# Nanobody variants against a Fibrobacter DUF3791 domain-containing protein

Target sequence: MADKYKIPYVNMCIRLFARRFQMTLQGAADYLCKFKGIRFLDDCYPSEHLLPVEDALDDLVAVCKNNGGSIG

Starting nanobody binder, numbered sequentially: EVQLVESGGGLVKPGGSLRLSCAASGFTDNWLRQAWFRQAPGKEREFVSKILLSGETSYADSVKGRFTISRDNAKNSLYLQMNSLRAEDTAVYYCARKRQADNGFQDIWGQGTLVTVSS

The predicted pose of the binder on its target:
Amino acid sequence: MADKYKIPYVNMCIRLFARRFQMTLQGAADYLCKFKGIRFLDDCYPSEHLLPVEDALDDLVAVCKNNGGSIG
Amino acid sequence: EVQLVESGGGLVKPGGSLRLSCAASGFTDNWLRQAWFRQAPGKEREFVSKILLSGETSYADSVKGRFTISRDNAKNSLYLQMNSLRAEDTAVYYCARKRQADNGFQDIWGQGTLVTVSS
């Protein structure tokens, strides 16, 4: 039951990431998939969804940079 | 297997201070993110503070200026200095840490330590 909102949460993070960094939705989705951001949200949903959105996006930026991403 | 153990909780009068600690057993690593959450009776668990691998910190609005998160990488320990405590800070405080493992990400929680702020 706790997981039924995970997919909408991940989609929200993609939309907000795209807005923060002025990307297309597809560009943000591709970037987050490539640099393990989507895997991070999937694995860590239980704690990430409790954060203010700005803090969740900060975590996502840090994860992607740790995995070869350049944004942020 | 990594386990997190919180300590330092207790009973304190309003205006008082406590320092919470979170030690990791069995493994020393650079944590992607370390955080404190809390849960008051009858309420949802809420974010308190975090520190990223870079050292950047963030705080919930309700604790800014009163609480300070810190870490000691040599001891694999996370701390929360809580000053100017109020009754509404009464909660079980949880340490949570994230690491990247070979096959994904791990979100590890401690068992919690009770903080009671009361006259």

Every structure and outcome here is a computed prediction, with no experimental confirmation.

## Step 1: Lys50→His + Phe105→Met

Problem: Binder Lys50 forms salt bridges with target Asp55 and Asp59, while binder Phe105 nestles among target Lys36, Arg39, Phe40, Asp43 and Val63. How does Lys50→His + Phe105→Met compare with the reference, meaning the best design so far?

Solution: It probably underperforms, so the starting design remains the reference. Neither new residue can be placed reliably, and their effects cannot be separated here.

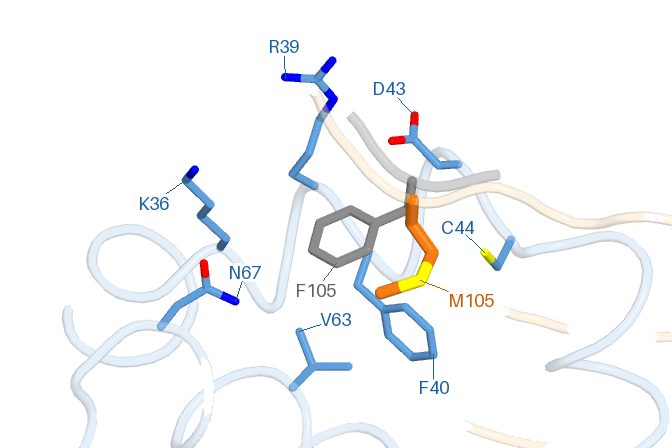
Phe105→Met, with the old side chain gray, the new one orange and target residues, including Phe40 and Val63, blue. Dashes in these pictures mark polar contacts in a single prediction; the text follows the consensus of the predictions, so the two can differ.

## Step 2: Phe105→Leu

Problem: Binder Phe105, in CDR3, rests its ring against target Phe40 and Val63. Is predicted binding up, down or flat after Phe105→Leu?

Solution: Sharply down. Leucine's contacts are uncertain, but the loss suggests that hydrophobicity alone cannot replace a broad, flat ring.

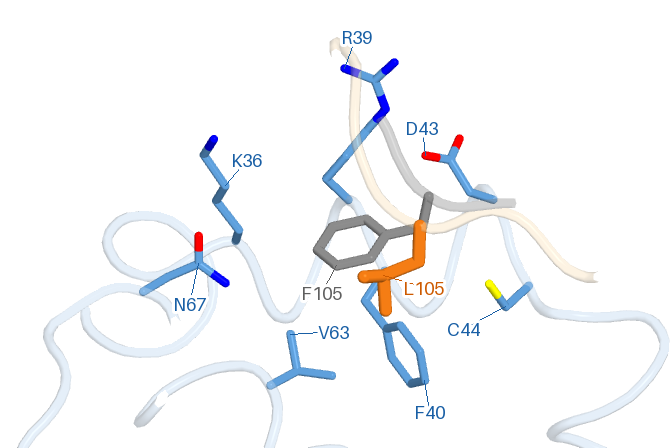
Phe105→Leu laid onto the earlier design's pose, near target Phe40 and Val63.

## Step 3: Gln100→Ile

Problem: Binder Gln100, in CDR3, hydrogen-bonds to target Asn66 and Asn67. Would Gln100→Ile be expected to raise or lower binding?

Solution: Lower it, most likely. Isoleucine's placement is unresolved, but its side chain cannot form hydrogen bonds, which plausibly explains the loss.

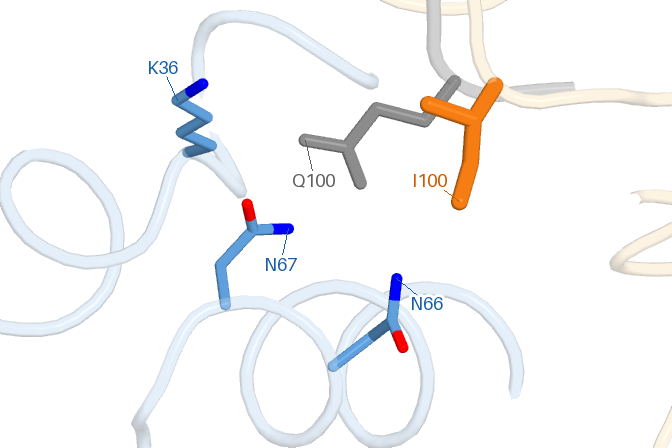
Gln100→Ile near target Lys36, Asn66 and Asn67.

## Step 4: Phe105→Met

Problem: Binder Phe105 lies along the target helix bearing Arg39, Phe40 and Asp43. What is the net effect of Phe105→Met alone?

Solution: A large loss in predicted binding. Methionine has no dependable modelled position, and its flexible chain probably substitutes poorly for a ring. The contacts do not explain why the loss in step 1 is milder.

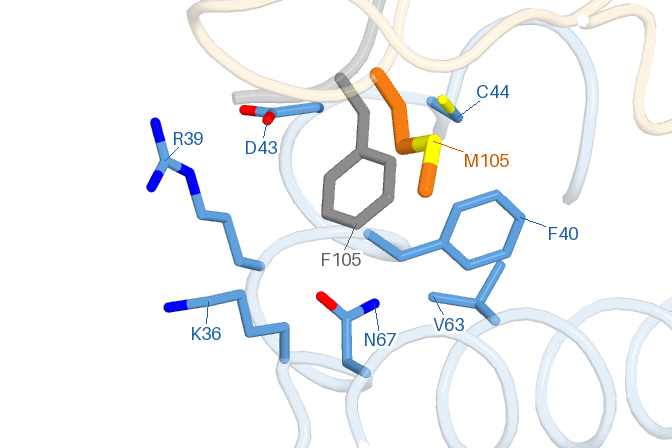
Phe105→Met near target Arg39, Phe40 and Asp43.

## Step 5: Ala101→Leu

Problem: Binder Ala101, in CDR3, has no lasting contact with the target. How is binding affected by Ala101→Leu?

Solution: Positively, in the prediction, and the replacement joins the reference. Leucine makes no stable contact either. Binder Phe37 now touches target Ser47, but no direct interaction explains the gain.

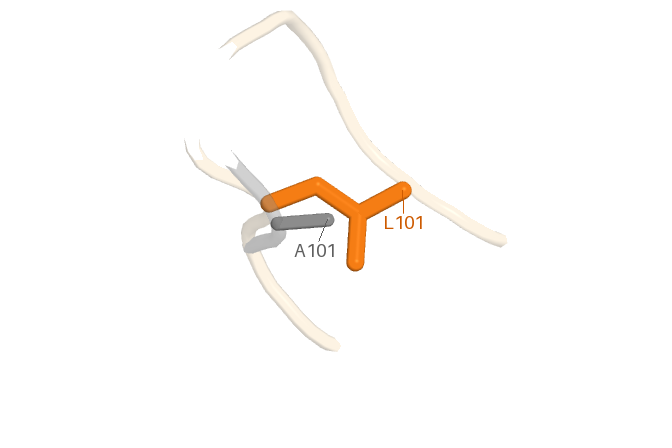
Ala101→Leu, with no target residue close enough to draw.

## Step 6: Leu53→Ser + Glu56→Ser + Lys98→Tyr

Problem: In the binder's CDR2, Leu53 has no regular partner and Glu56 sits near the like-charged target Asp58. Binder Lys98, in CDR3, touches target Phe40 and Cys44, hydrogen-bonds to Ser47 and forms a salt bridge with Glu48. How does Leu53→Ser + Glu56→Ser + Lys98→Tyr change binding?

Solution: It greatly boosts predicted binding, and all three are carried forward. Neither serine steadily engages the target. Binder Tyr98 lies against target Phe40, Cys44 and Val63, and binder Arg33 gains a hydrogen bond to target Ser47. Better nonpolar packing and less charge repulsion may both contribute, but no replacement is isolated.

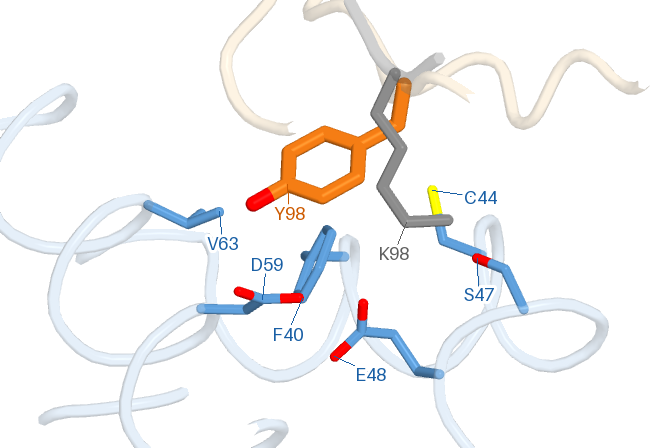
Lys98→Tyr near target Phe40, Cys44, Glu48 and Val63.

## Step 7: Leu52→Tyr

Problem: Binder Leu52, in CDR2, only grazes target Asp58 and Asp59. How does Leu52→Tyr compare with the reference?

Solution: It probably matches the reference and is not kept. Tyrosine contacts target Asp58, Asp59 and Ala62 and hydrogen-bonds to Asp59. However, binder Arg33 loses its bond to target Ser47 and its packing against Asp59, which may cancel the benefit.

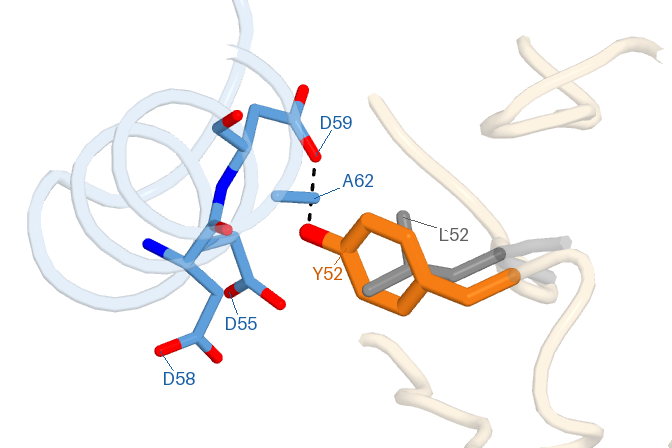
Leu52→Tyr near target Asp58, Asp59 and Ala62.

## Step 8: Phe105→Tyr

Problem: The ring of binder Phe105 meets target Lys36, Arg39, Phe40, Asp43 and Val63. Is predicted binding up, down or flat after Phe105→Tyr?

Solution: Down. Tyrosine keeps most of that packing and hydrogen-bonds to target Asn67, but loses contact with Lys36. Binder Asn103 also loses a hydrogen bond to target Arg39. Accommodating the hydroxyl may shift the loop unfavorably.

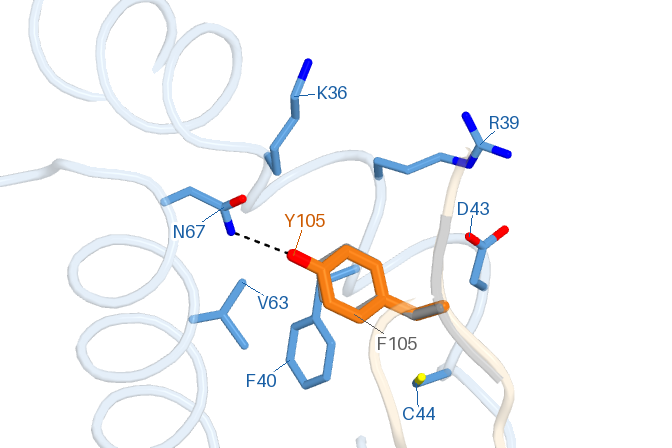
Phe105→Tyr near target Lys36, Phe40 and Asn67.

## Step 9: Asp29→Gly

Problem: Binder Asp29, in CDR1, makes no persistent target contact. Would Asp29→Gly be expected to raise or lower binding?

Solution: Raise it, most likely, and glycine enters the reference. It gains no partner, and binder Phe105 stops packing against target Asp43, so contacts do not explain the result. Greater loop freedom or less negative charge facing an acidic target might help.

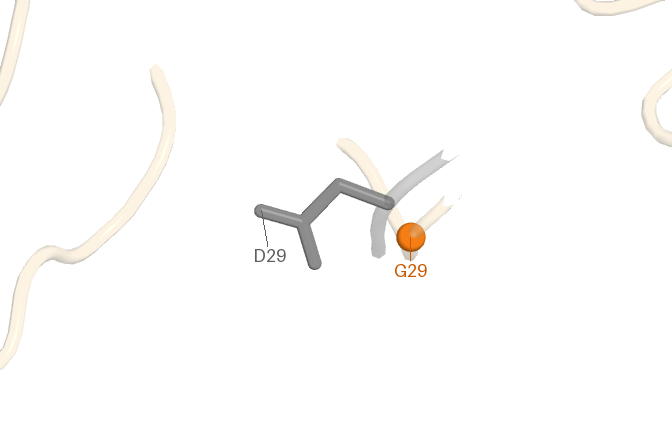
Asp29→Gly, with no target residue near enough to show.

## Step 10: Asn103→Tyr

Problem: Binder Asn103, in CDR3, hydrogen-bonds to target Arg39 through both backbone and side chain. What is the net effect of Asn103→Tyr?

Solution: Essentially none on predicted binding, so asparagine stays. Tyrosine retains only the backbone bond, suggesting that the side-chain bond adds little.

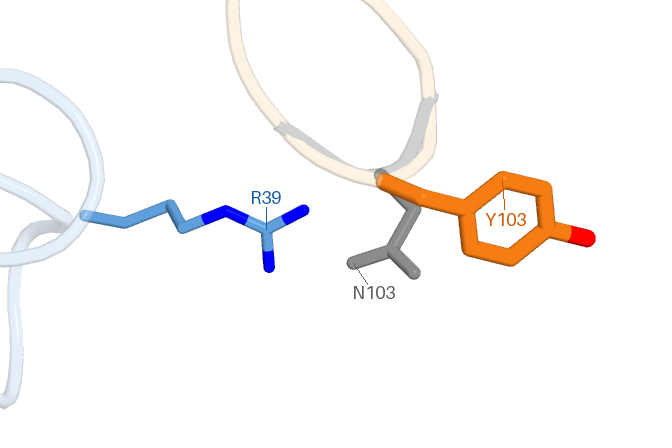
Asn103→Tyr beside target Arg39.

## Step 11: Tyr98→Val + Asp107→Glu

Problem: Binder Tyr98 covers target Phe40, Cys44 and Val63. Binder Asp107, also in CDR3, touches target Cys44 and hydrogen-bonds to Ser47. How is binding affected by Tyr98→Val + Asp107→Glu?

Solution: Positively, as modelled, and both join the reference. Valine still meets target Phe40 and Cys44. Glutamate preserves aspartate's interactions and adds packing against target Pro46 and Ser47. Its longer reach may complement the compact valine, though neither can be credited alone.

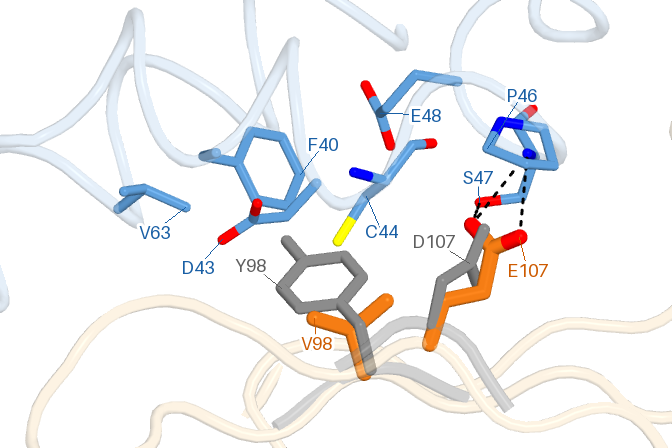
Tyr98→Val + Asp107→Glu near target Phe40, Cys44, Pro46 and Ser47.

## Step 12: Asn103→Asp

Problem: Binder Asn103 offers a neutral amide to the positively charged target Arg39. How does Asn103→Asp change binding?

Solution: It leaves predicted binding about as is and is not adopted. Aspartate keeps the backbone bond and forms a salt bridge with target Arg39. The cost of drawing charges out of water may offset their attraction.

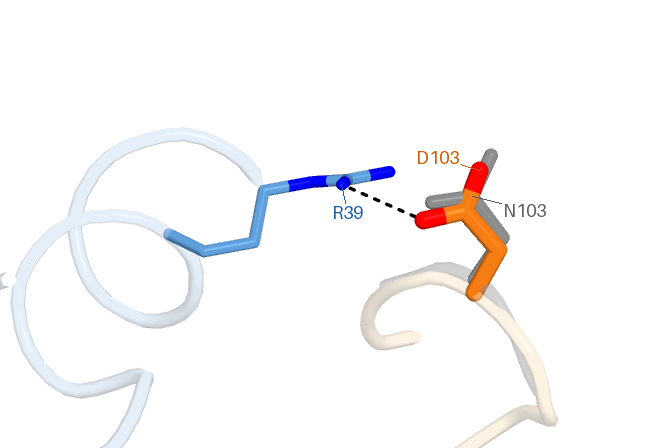
Asn103→Asp beside target Arg39.

## Step 13: Val98→Asn + Gly104→Lys + Glu107→Ala

Problem: Binder Val98 contacts target Phe40 and Cys44, binder Gly104 skims target Arg39 and Asp43, and binder Glu107 engages target Cys44, Pro46 and Ser47. How does Val98→Asn + Gly104→Lys + Glu107→Ala compare with the reference?

Solution: It probably underperforms. Asparagine hydrogen-bonds to target Glu48 but leaves Cys44, lysine merely brushes target Asp43, and alanine retains only target Cys44. Lost packing and lost bonds to target Ser47 are plausible causes, though the replacements' shares are unknown.

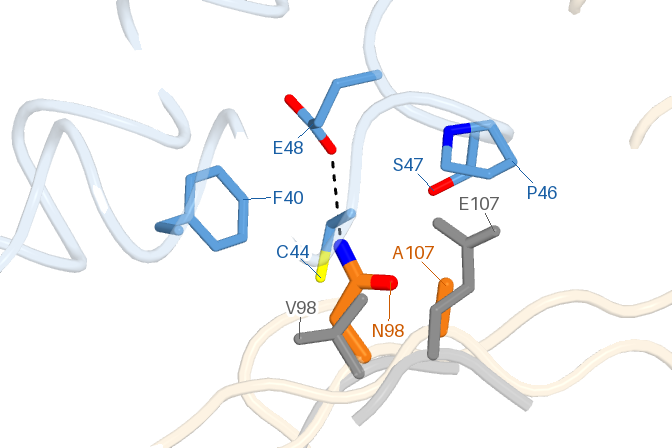
Val98→Asn + Glu107→Ala near target Cys44, Ser47 and Glu48.

## Step 14: Phe105→Lys

Problem: Binder Phe105 sits against target Lys36, Arg39, Phe40 and Val63, with its backbone bonded to Asp43. Is predicted binding up, down or flat after Phe105→Lys?

Solution: Far down. Lysine keeps the backbone bond and reaches target Phe40 and Val63, but not Lys36 or Arg39. Binder Gln100 also loses its bond to target Asn67. A positive chain probably suits this nonpolar patch poorly, especially with positive neighbors.

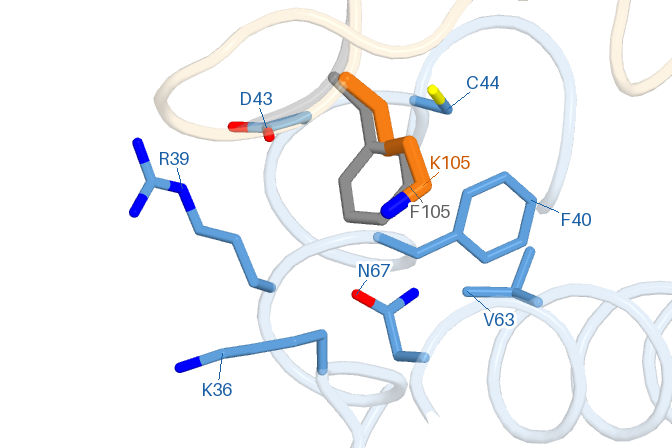
Phe105→Lys near target Lys36, Arg39, Phe40 and Val63.

## Step 15: Val98→Lys

Problem: Binder Val98 makes nonpolar contact with target Phe40 and Cys44. Would Val98→Lys be expected to raise or lower binding?

Solution: Lower it greatly, most likely. Lysine keeps those contacts and restores its hydrogen bond to target Ser47 and salt bridge with Glu48. Yet binder Glu107 loses its packing against target Cys44 and Pro46 and its bond to the Ser47 backbone. The long, charged chain may be costly to bury and may displace the glutamate.

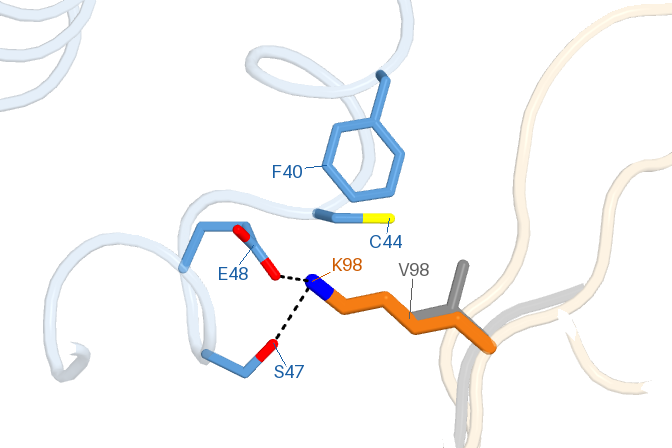
Val98→Lys near target Phe40, Cys44, Ser47 and Glu48.

## Step 16: Phe47→Trp

Problem: Binder Phe47, in the framework, leans on target Leu51 and Pro52. What is the net effect of Phe47→Trp?

Solution: No appreciable change in predicted binding, so phenylalanine stays. Tryptophan also reaches target Asp55, and binder Lys50 gains packing against target Leu51 and Asp59. The smaller ring apparently covers the useful surface already.

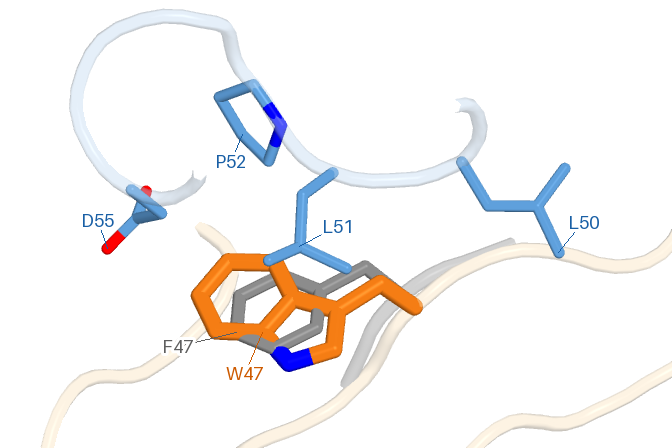
Phe47→Trp near target Leu51, Pro52 and Asp55.

## Step 17: Phe47→Tyr + Phe105→Lys

Problem: Binder Phe47 touches target Leu51 and Pro52, and binder Phe105 touches target Lys36, Arg39, Phe40 and Val63. How does Phe47→Tyr + Phe105→Lys change binding?

Solution: It severely erodes predicted binding. Tyrosine preserves the old contacts, while lysine's packing shrinks to target Phe40. Lysine is the likely cause, since it produces a large loss alone in step 14.

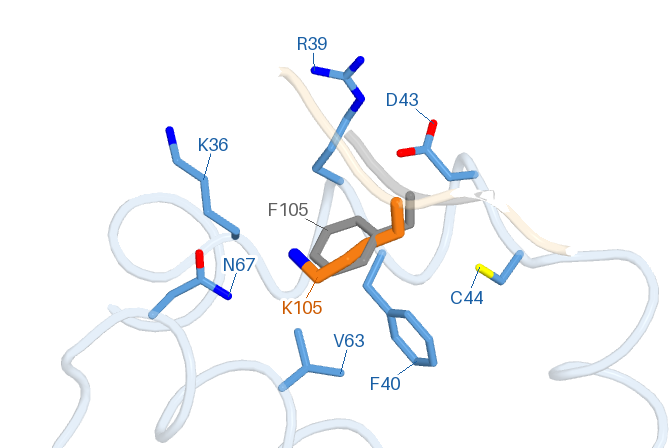
Phe105→Lys near target Arg39, Phe40 and Val63.

## The final design

The best design is the reference from step 11, predicted to bind far better than the start. It carries Asp29→Gly + Leu53→Ser + Glu56→Ser + Lys98→Val + Ala101→Leu + Asp107→Glu.

Final sequence: EVQLVESGGGLVKPGGSLRLSCAASGFTGNWLRQAWFRQAPGKEREFVSKILSSGSTSYADSVKGRFTISRDNAKNSLYLQMNSLRAEDTAVYYCARVRQLDNGFQEIWGQGTLVTVSS

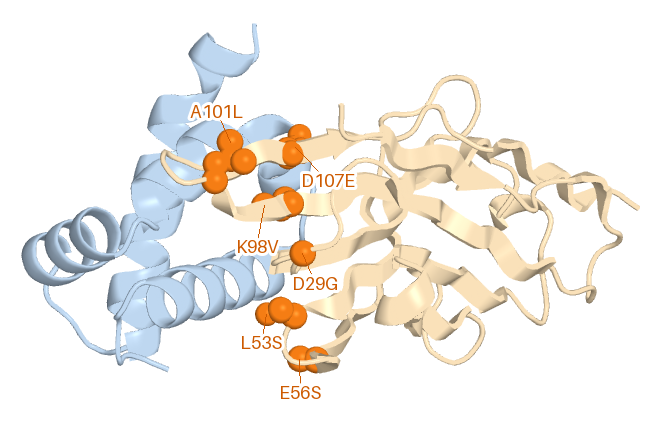
The final complex, with the target pale blue, the binder pale orange and side chains that differ from the start as orange spheres.

## What does this target want from a binder?

The predictions favor a CDR3 that covers target Phe40, Cys44 and Val63 with nonpolar side chains. Phenylalanine at binder position 105 beats every alternative tried, and valine at 98 far outperforms lysine. Around this patch, they favor hydrogen-bonding partners: binder Gln100 for target Asn66 and Asn67, and binder Glu107 for target Ser47, although position 107 is only changed in combination.

In the modelled interface, binder Arg33 and Lys50 supply positive charge to target Glu48, Asp55 and Asp59. The binder's framework aromatics Phe37, Phe47 and Trp109 cover the target stretch from Ser47 to Pro52. Binder Gly29 and Leu101 are favored without stable contacts of their own, while positions 47, 52 and 103 tolerate the single replacements tried.

The predictions disfavor losing the ring at binder position 105, lysine at 98, isoleucine at 100 and possibly an acid at 56, near target Asp58. An added hydrogen bond or salt bridge is no assurance of better predicted binding, particularly when neighboring contacts are lost.